# Replacements in a nanobody designed against ClpS

The target is a bacterial protein containing the core domain of the adaptor protein ClpS.

Target sequence: MSQTTLEPQIQDTDTGGSRWMVVIFNNDHNSADEVVNVIMEATACDIQEAYIEMWEAHTFGKASVHFAGHDECESVAAIISQIGVKTEVSLEWPE

Starting nanobody, numbered sequentially along the chain rather than by an antibody scheme: QVQLVESGGGLVQPGGSLRLSCVDSRSISNAIIMNWYRQAPGKERELVAALISDGRTRYADSVKGRFTISRDNAKNTVYLQMRDLKPEDTAVYYCNLIYSVYDFDGPWGQGTQVTVSS

A model of the two together, with the target as the first chain:
Amino acid sequence: MSQTTLEPQIQDTDTGGSRWMVVIFNNDHNSADEVVNVIMEATACDIQEAYIEMWEAHTFGKASVHFAGHDECESVAAIISQIGVKTEVSLEWPE
Amino acid sequence: QVQLVESGGGLVQPGGSLRLSCVDSRSISNAIIMNWYRQAPGKERELVAALISDGRTRYADSVKGRFTISRDNAKNTVYLQMRDLKPEDTAVYYCNLIYSVYDFDGPWGQGTQVTVSS
């Protein structure tokens, strides 16, 4: 059974709660379906959003897939990394 | 059957501007991702800009700040506004619209030629 559910508990913390994001990177060893499925599992988004994010990573080399507090982003990144997708948690709020 | 028609290309001097148009037989209000690609002679087709149905936009680094993708649902048209054009922007430009998460390729039109001559 899988109970991987990411609670969207976005709380303001000392370092910009909802200003963190998870970035995923393109690779040549995961299939599109694998990437779509892991994004859905990690972020609880629908299939259309996961497809867009997978497509963006494939097309532009990387994509932001989640915006939340730091701890939540680390949890999301950990799940996505399980299938070998490179991830980054960063604070990139546009000016 | 399904038809994409690009237009608005032409010959322009460096620093000039062009606005490309893409018209599709399908309703673009239903598109998930609306793309512009370009292909220069001897090069692979590359993604230039994307407009996602929720309003997010993405641009190739080489065109950021100079190109703007947009759409007008009432005219069923996707646009690429190109400013500060450079010789390296010379290419055939294609639009590509994705309507389903099961589509990896959509139909391609004939493209529209953009030539930036010094």
């Amino acid at each position: 059974m899988s109970q991987t559910t990411l609670e969207p508990q976005i709380q303001d913390t000392d370092t910009g709660g909802s200003r963190w994001m998870v970035v995923i990177f393109n690779n040549d060893h995961n299939s599109a379906d694998e990437v779509v499925n892991v994004i859905m599992e990690a972020t609880a988004c629908d299939i259309q959003e996961a497809y867009i994010e997978m497509w963006e990573a494939h097309t532009f080399g990387k994509a932001s897939v989640h915006f939340a507090g730091h701890d939540e982003c680390e949890s999301v990144a950990a799940i996505i990394s399980q299938i070998g997708v490179k991830t980054e948690v960063s604070l990139e709020w546009p000016e | 059957q399904v038809q994409l028609v690009e237009s608005g290309g032409g010959l322009v001097q460096p620093g000039g501007s062009l606005r490309l148009s893409c018209v599709d037989s399908r309703s673009i209000s239903n598109a998930i991702i609306m793309n512009w690609y370009r292909q220069a002679p001897g090069k692979e087709r590359e993604l230039v800009a994307a407009l996602i149905s929720d309003g997010r936009t993405r641009y190739a680094d080489s065109v950021k700040g100079r190109f703007t993708i947009s759409r007008d649902n009432a005219k069923n048209t996707v646009y690429l506004q190109m400013r500060d054009l450079k010789p390296e922007d010379t290419a055939v430009y294609y639009c590509n619209l994705i309507y389903s998460v099961y589509d990896f390729d959509g139909p391609w039109g004939q493209g529209t030629q953009v030539t930036v001559s010094s």

All structures and binding effects described here are computed, and none is measured.

## Variant 1: V101L

V101L shifts predicted binding downward relative to the starting design, the first parent. The binder's Val101, in CDR3, rests against the target's Tyr51. Leucine is also hydrophobic, but it is longer and branches farther from the backbone, which may fit poorly beside that ring. The variant has no reliably modelled complex, so its new contacts are unknown. Val101 stays.

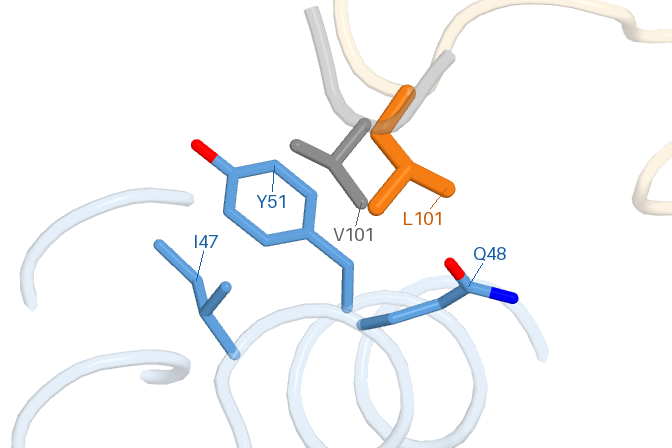
V101L near the target's Ile47, Gln48 and Tyr51, with the old side chain in gray, the new one in orange and target residues in blue. Dashes in these pictures mark polar contacts in a single prediction; the description keeps to bonds found in a majority of the models.

## Variant 2: I32P

As a result of I32P, predicted affinity decreases. In the parent, Ile32 of CDR1 lies against Gln48 and Ile52 on a target helix. Proline has less reach and restricts the backbone, and either property could disturb this contact. The variant cannot be placed on the target with confidence, and Ile32 is kept.

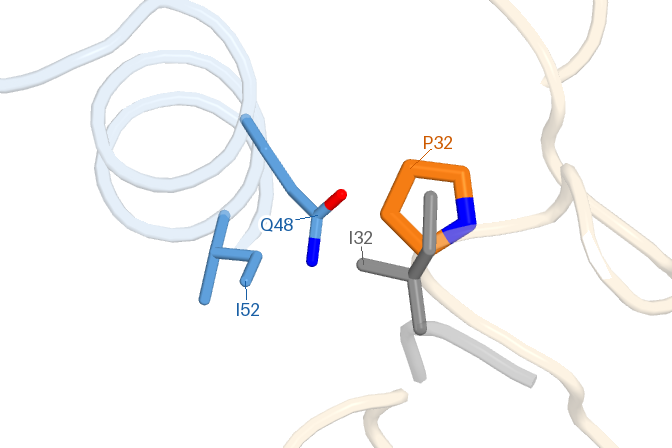
I32P beside the target's Gln48 and Ile52.

## Variant 3: I52A

For I52A, computed binding is essentially unaltered. The binder's Ile52, in CDR2, touches the target residue that happens to share its name and number, Ile52. Alanine preserves this contact, and the binder's framework residue Leu47 gains one with the target's Trp55. The extra bulk of isoleucine therefore seems dispensable here. With no advantage to the replacement, the parent stands.

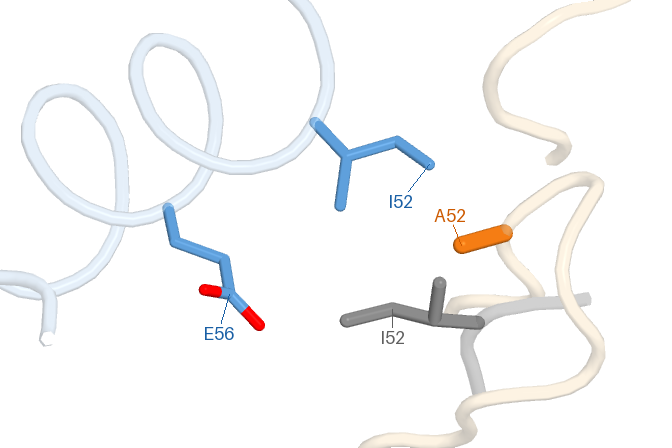
I52A with the target's Ile52 and Glu56.

## Variant 4: I33A

The predicted effect of I33A on binding is negative. Ile33, in the binder's CDR1, meets the target's Ile52 and Trp55, a hydrophobic surface well suited to a branched aliphatic side chain. A methyl group probably cannot fill the same space, although the modelled complex is too uncertain to show this. The replacement is dropped.

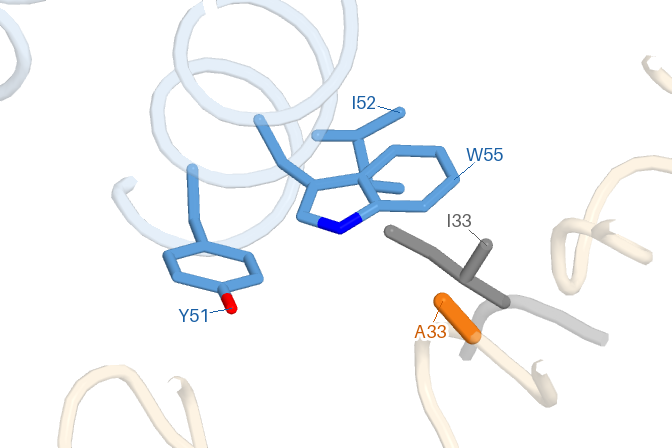
I33A near the target's Tyr51, Ile52 and Trp55.

## Variant 5: F104L

The F104L variant is predicted to be a weaker binder than the parent. Phe104 of CDR3 leans on the target's Tyr51. Leucine keeps the hydrophobic character but changes the size and shape of the side chain. No dependable binding geometry emerges, so it is unclear which difference matters. Phe104 remains.

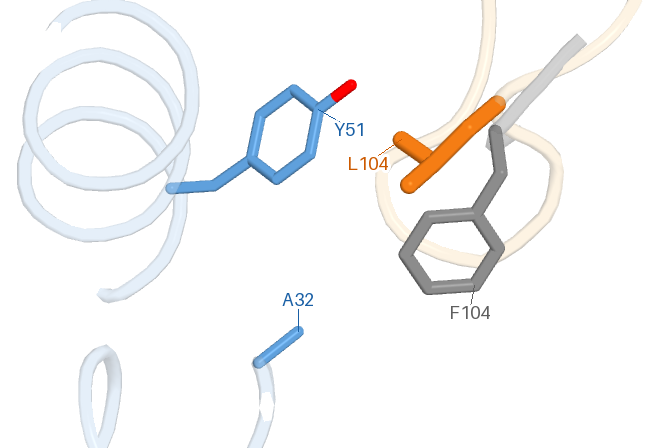
F104L near the target's Ala32 and Tyr51.

## Variant 6: D103N

With D103N, predicted binding moves downward. The binder's Asp103, in CDR3, only grazes the target's Tyr51. Asparagine is similar in shape but uncharged, and with it the position of the nanobody on the target becomes uncertain. So faint a contact does not explain the loss, though an effect on the loop's conformation is possible. Asp103 is retained.

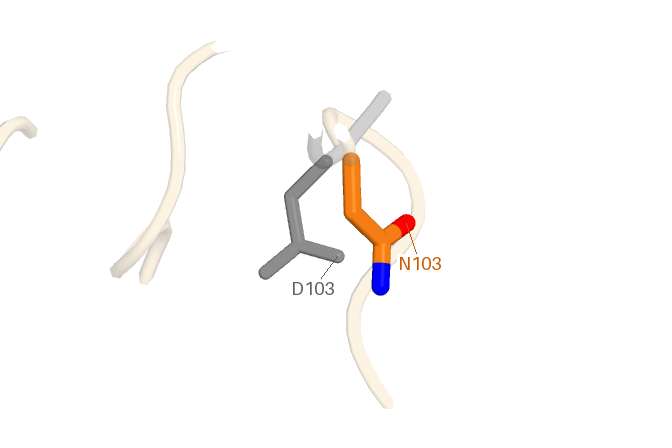
D103N, with no target residue close enough to be drawn.

## Variant 7: S100G

After S100G, predicted affinity holds about level. Position 100 of CDR3 just brushes the target's Tyr51, whether it is serine or glycine. Nearby, the binder's Tyr102 gains a hydrogen bond to the target's Asp33 and a contact with Val36. Glycine may let the loop shift, but the new interactions bring no net benefit, and the parent is unchanged.

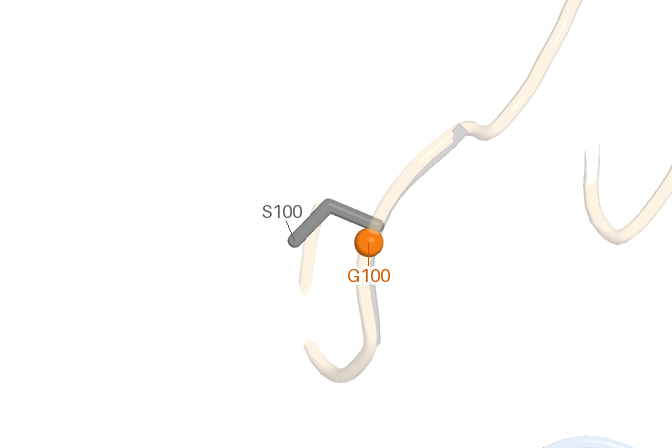
S100G, which has no target residue near enough to show.

## Variant 8: R56Y

The computation for R56Y gives weaker binding. Arg56, in the binder's CDR2, forms a salt bridge with the target's Glu49. That glutamate also lies near the binder's Asp54, so the arginine may offset repulsion between the acids. Tyrosine has no positive charge for either role, a plausible reason for the loss, though the variant yields no trustworthy complex. Arg56 stays.

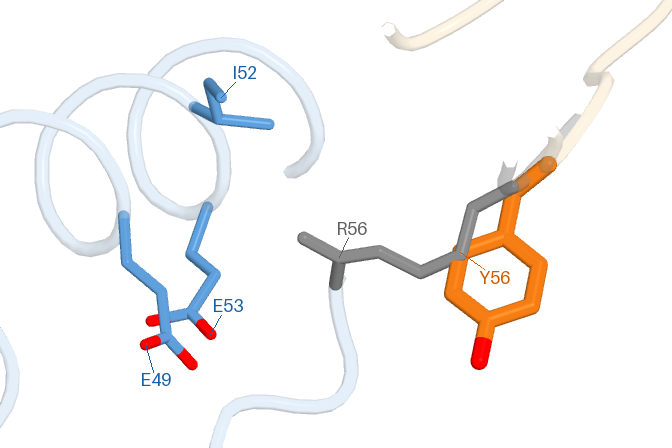
R56Y beside the target's Glu49, Ile52 and Glu53.

## Variant 9: R58H

R58H has a positive effect on predicted binding. Arg58 of CDR2 lies against the target's Glu56 and Phe60 and forms a salt bridge with Glu56. Histidine remains in contact with both and exchanges the salt bridge for a hydrogen bond. Elsewhere, the binder's Ile52 reaches the target's Trp55, while its Leu47 loses the target's Thr59.

A compact polar ring may suit a site where an acid adjoins an aromatic residue, since it can serve both neighbours with less flexibility to give up than arginine. The R58H variant becomes the parent.

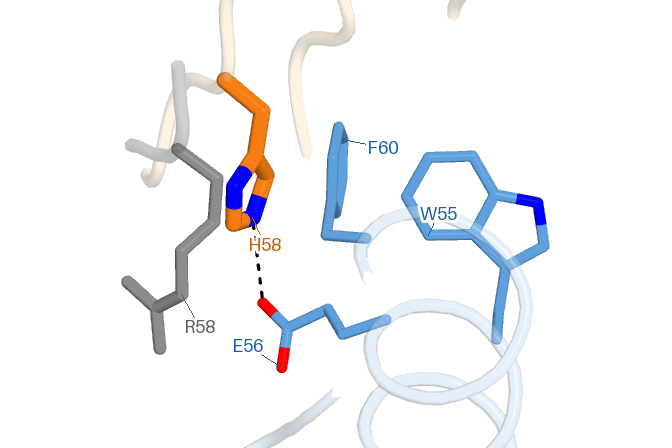
R58H with the target's Trp55, Glu56 and Phe60.

## Variant 10: F104I

Compared with the new parent, F104I is predicted to bind about equally well. The binder's Phe104 now contacts the target's Tyr51 and Met54, whereas isoleucine only skims Tyr51. The ring is evidently not essential in this background. The contacts do not explain why isoleucine is tolerated when leucine, tried in the earlier parent, is not. Phe104 is kept.

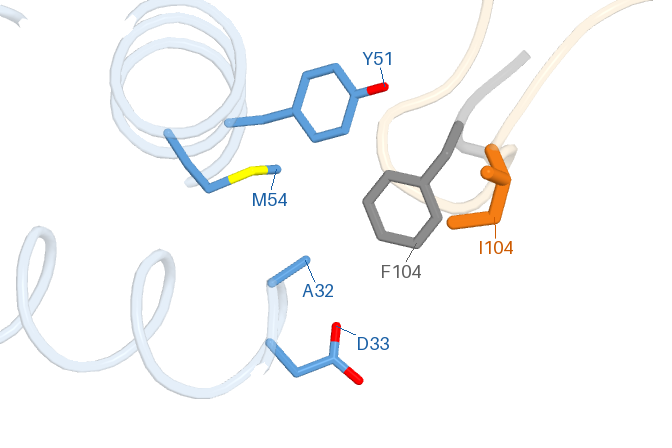
F104I among the target's Ala32, Asp33, Tyr51 and Met54.

## Variant 11: N35Y

For N35Y, the direction of predicted binding is downward. In this parent, Asn35 of CDR1 has only marginal contact with the target's Trp55, and tyrosine engages it more fully. The binder's Leu47 and Ala50 gain contacts with the target's Thr59 and Phe60, respectively, while the binder's Ile32 trades the target's Ile52 for Tyr51. These scattered changes suggest that the larger ring pushes the nanobody into a less favorable seating. Asn35 remains.

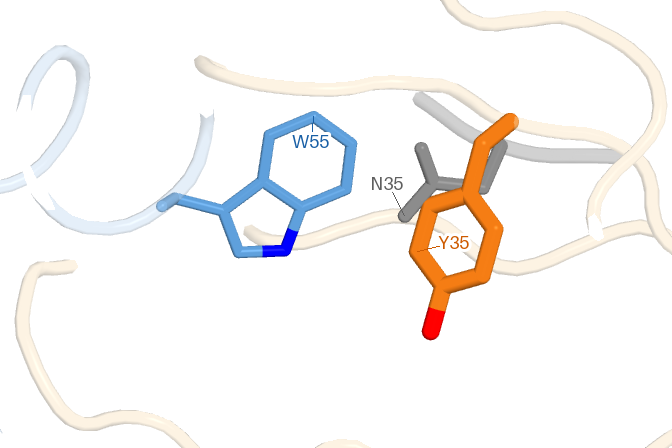
N35Y next to the target's Trp55.

## Variant 12: D105E

As a result of D105E, predicted affinity increases. Neither aspartate nor glutamate at this CDR3 position makes a lasting contact with the target. The replacement keeps the negative charge and lengthens the side chain by a methylene group. At the interface, the binder's Ile32 picks up the target's Tyr51. The benefit may be indirect, through loop shape, but the contacts do not establish a cause. The parent now carries R58H and D105E.

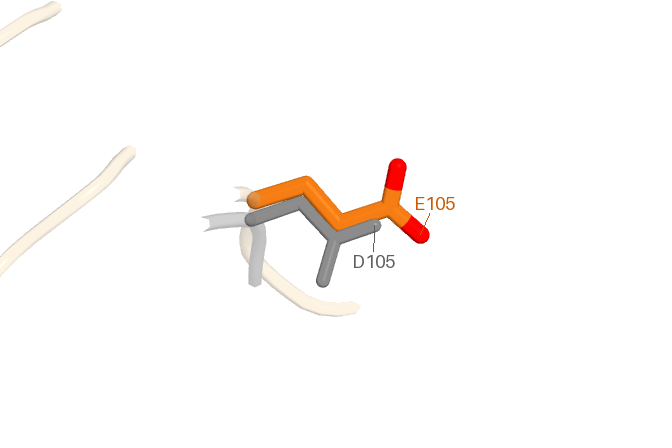
D105E, with no target residue within drawing range.

## Variant 13: N35Y

Computed on the parent containing Glu105, N35Y gives much weaker binding. Here the binder's Asn35 already sits against the target's Trp55, as does the tyrosine that replaces it. The binder's Ile98 gains contact with Trp55, but its Ile52 loses that residue and its Ile32 loses the target's Tyr51. As before, added bulk at position 35 appears to unsettle the surrounding fit. The replacement is again discarded.

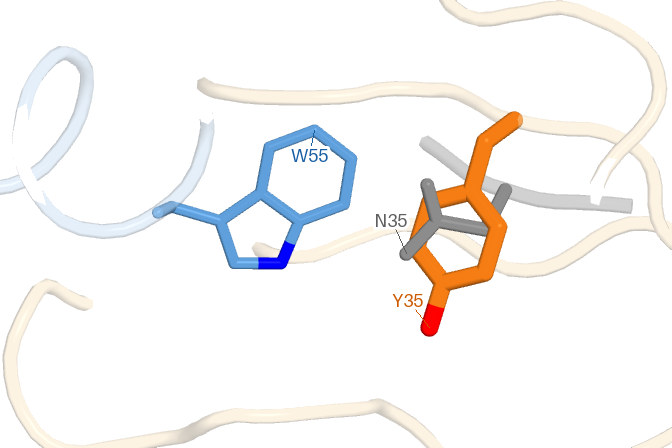
N35Y in the Glu105 background, beside the target's Trp55.

## Variant 14: Y102W

The effect of Y102W on predicted binding is negative. Tyr102, in the binder's CDR3, makes only glancing contact with the target's Ile47. Tryptophan spreads across Asp33, Val36 and Ile47 of the target, so the wider contact does not account for the result. One possibility is that an indole suits the charged Asp33 less well than a smaller ring with a hydroxyl. Tyr102 stays.

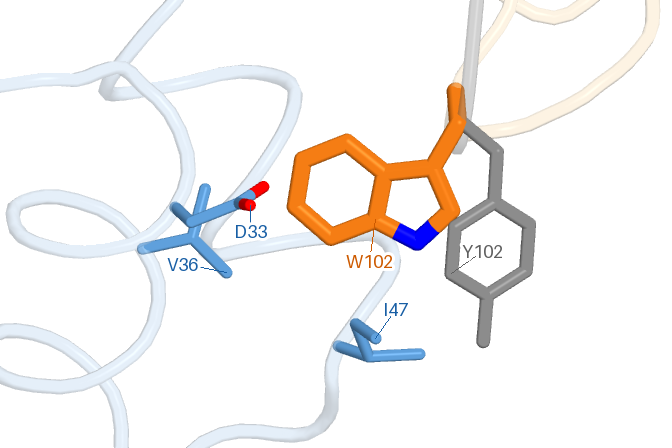
Y102W against the target's Asp33, Val36 and Ile47.

## Variant 15: I33F

The I33F variant is expected to be a far weaker binder than its parent. Ile33 of CDR1 now rests against the target's Tyr51 and Trp55. Phenylalanine might seem a natural partner for these rings, yet no credible complex is obtained. Taken with I33A, this suggests a space that needs filling but has no room for a rigid aromatic group. Ile33 is retained.

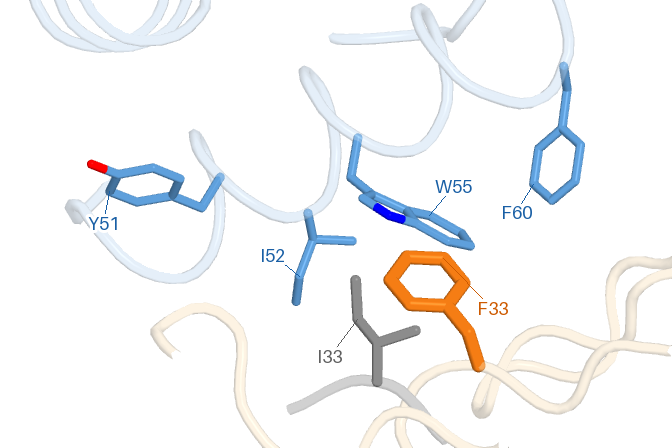
I33F near the target's Tyr51, Ile52, Trp55 and Phe60.

## Variant 16: I98F

I98F moves predicted binding upward. The binder's Ile98, in CDR3, contacts the target's Tyr51, whereas phenylalanine lies against Trp55. Farther along the loop, Tyr102 settles onto the target's Ala32 and Asp33 and forms a hydrogen bond to Asp33.

The aromatic contact with Trp55 may both cover hydrophobic surface and position the loop. The hydrogen bond is unlikely to be the whole explanation, because it also appears with S100G, which brings no gain. I98F joins R58H and D105E in the parent.

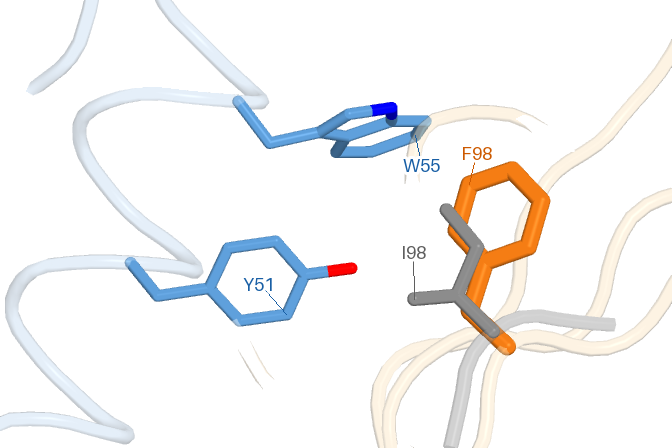
I98F with the target's Tyr51 and Trp55.

## Variant 17: F104W

With F104W, predicted affinity falls sharply. In the current parent, Phe104 of CDR3 nestles among the target's Ala32, Met54, Trp55 and His58. Tryptophan keeps Met54 and Trp55 but exchanges Ala32 and His58 for Tyr51.

The changes extend across the binder. Its Ile32 and Ile33 both lose the target's Tyr51, which its Tyr102 now touches, and its Ile52 leaves the target's Trp55 and meets Glu56. The indole is probably too large to sit where the phenyl ring does, displacing other contacts. Phe104 stays.

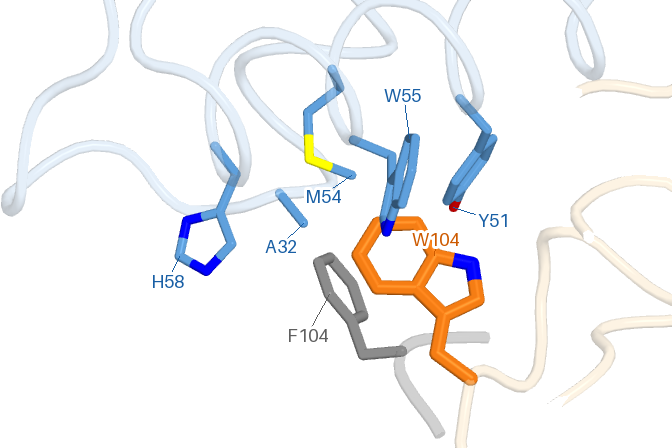
F104W among the target's Ala32, Tyr51, Met54, Trp55 and His58.

## Variant 18: H58W

For H58W, computed binding is much weaker. The binder's His58, in CDR2, donates a hydrogen bond to the target's Glu56 and lies against Glu56 and Phe60. Tryptophan retains only Phe60. The binder's Arg56 also loses its salt bridge to the target's Glu49, and the binder's Asp54 moves away from that acid. The target's Tyr51 gains contact with the binder's Phe98 but loses its Ile33.

The bulky ring seems to pry CDR2 away from the target's glutamates, at a cost that relief of the Asp54 repulsion does not repay. His58 is kept.

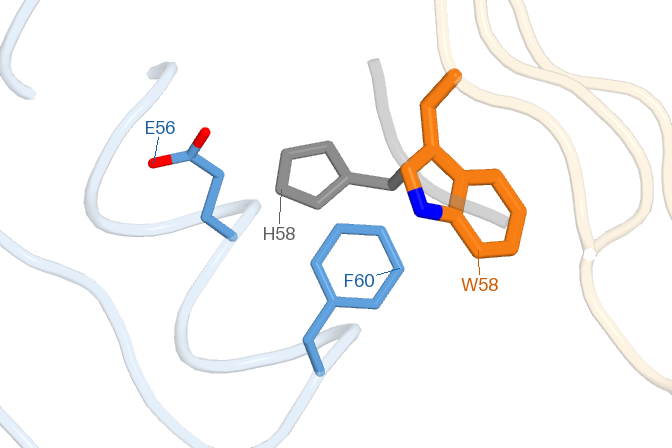
H58W beside the target's Glu56 and Phe60.

## Variant 19: F104Y

F104Y has a negative effect on predicted binding. Of the target residues around the binder's Phe104, tyrosine keeps Ala32 and Met54 but loses Trp55 and His58. The binder's Tyr102 also gives up its contacts with the target's Ala32 and Asp33, including the hydrogen bond. The added hydroxyl may be hard to accommodate in this largely nonpolar site, shifting the ring and the loop with it. The parent keeps Phe104.

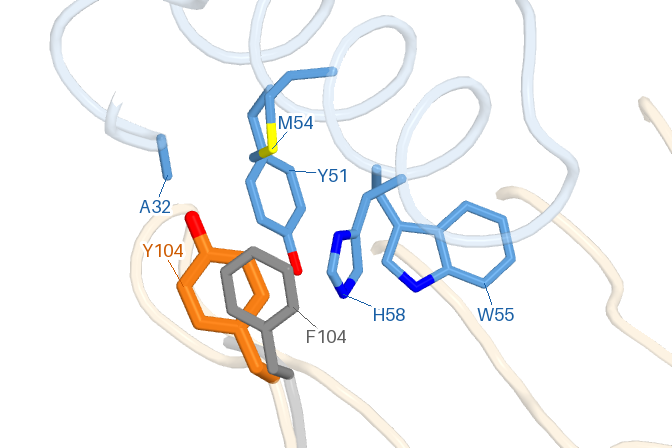
F104Y with the target's Ala32, Tyr51, Met54, Trp55 and His58.

## The resulting design: R58H, D105E and I98F

The best design carries R58H, D105E and I98F. It is predicted to bind far better than the starting nanobody, and its interface is modelled with confidence.

Final sequence: QVQLVESGGGLVQPGGSLRLSCVDSRSISNAIIMNWYRQAPGKERELVAALISDGRTHYADSVKGRFTISRDNAKNTVYLQMRDLKPEDTAVYYCNLFYSVYDFEGPWGQGTQVTVSS

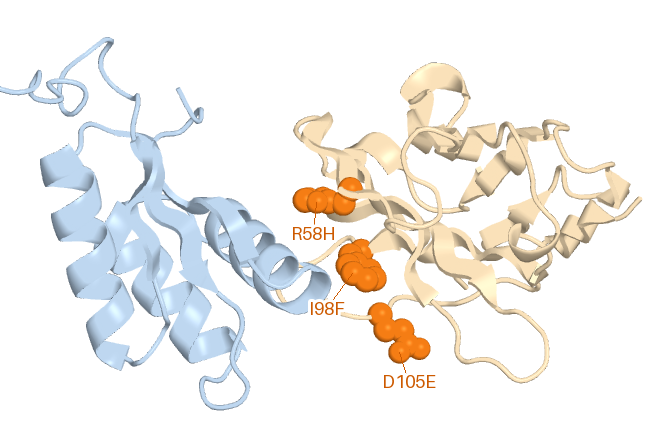
The whole final complex, with the target in pale blue, the binder in pale orange and the side chains that differ from the start as orange spheres.

## What this target wants from a binder

The predictions favor well-fitted hydrophobic side chains on the helical face bearing the target's Tyr51, Ile52 and Trp55. The binder's Ile32 and Val101 meet Gln48 and Tyr51, with Ile32 also reaching Ile52, and its Ile33 spans Tyr51 and Trp55. These branched residues fare better than every alternative tried. The target's Trp55 is also covered by the binder's Ala50, Ile52 and Phe98. Phenylalanine is preferred to isoleucine at binder position 98, while position 52 tolerates alanine in the starting design.

In CDR3, the models favor Phe104 against the target's Ala32, Met54, Trp55 and His58, although isoleucine does about as well before Phe98 is introduced. The binder's Tyr102 covers the target's Ala32, Asp33 and Val36 and forms a hydrogen bond to Asp33, and the backbone of the binder's Asp103 forms one to the target's Tyr51. Aspartate at 103 and glutamate at 105 are preferred for reasons the contacts leave unclear.

In CDR2, the predictions favor partners for the target's acids. The binder's Arg56 forms salt bridges with Glu49 and Glu56, and its compact His58 bonds to Glu56 while sharing the target's Phe60 with the framework's Leu47. The binder's Asp54 remains close to the like-charged Glu49, and no replacement is tested there.

The main thing to avoid, according to the predictions, is excess bulk: phenylalanine at binder position 33, tyrosine at 35, leucine at 101, and tryptophan at 58, 102 or 104. Also disfavored are proline at 32, alanine at 33, tyrosine at 56, and leucine or tyrosine at 104. A side chain that touches more of the target can still lower predicted affinity, so each replacement is best judged by its effect on the whole interface.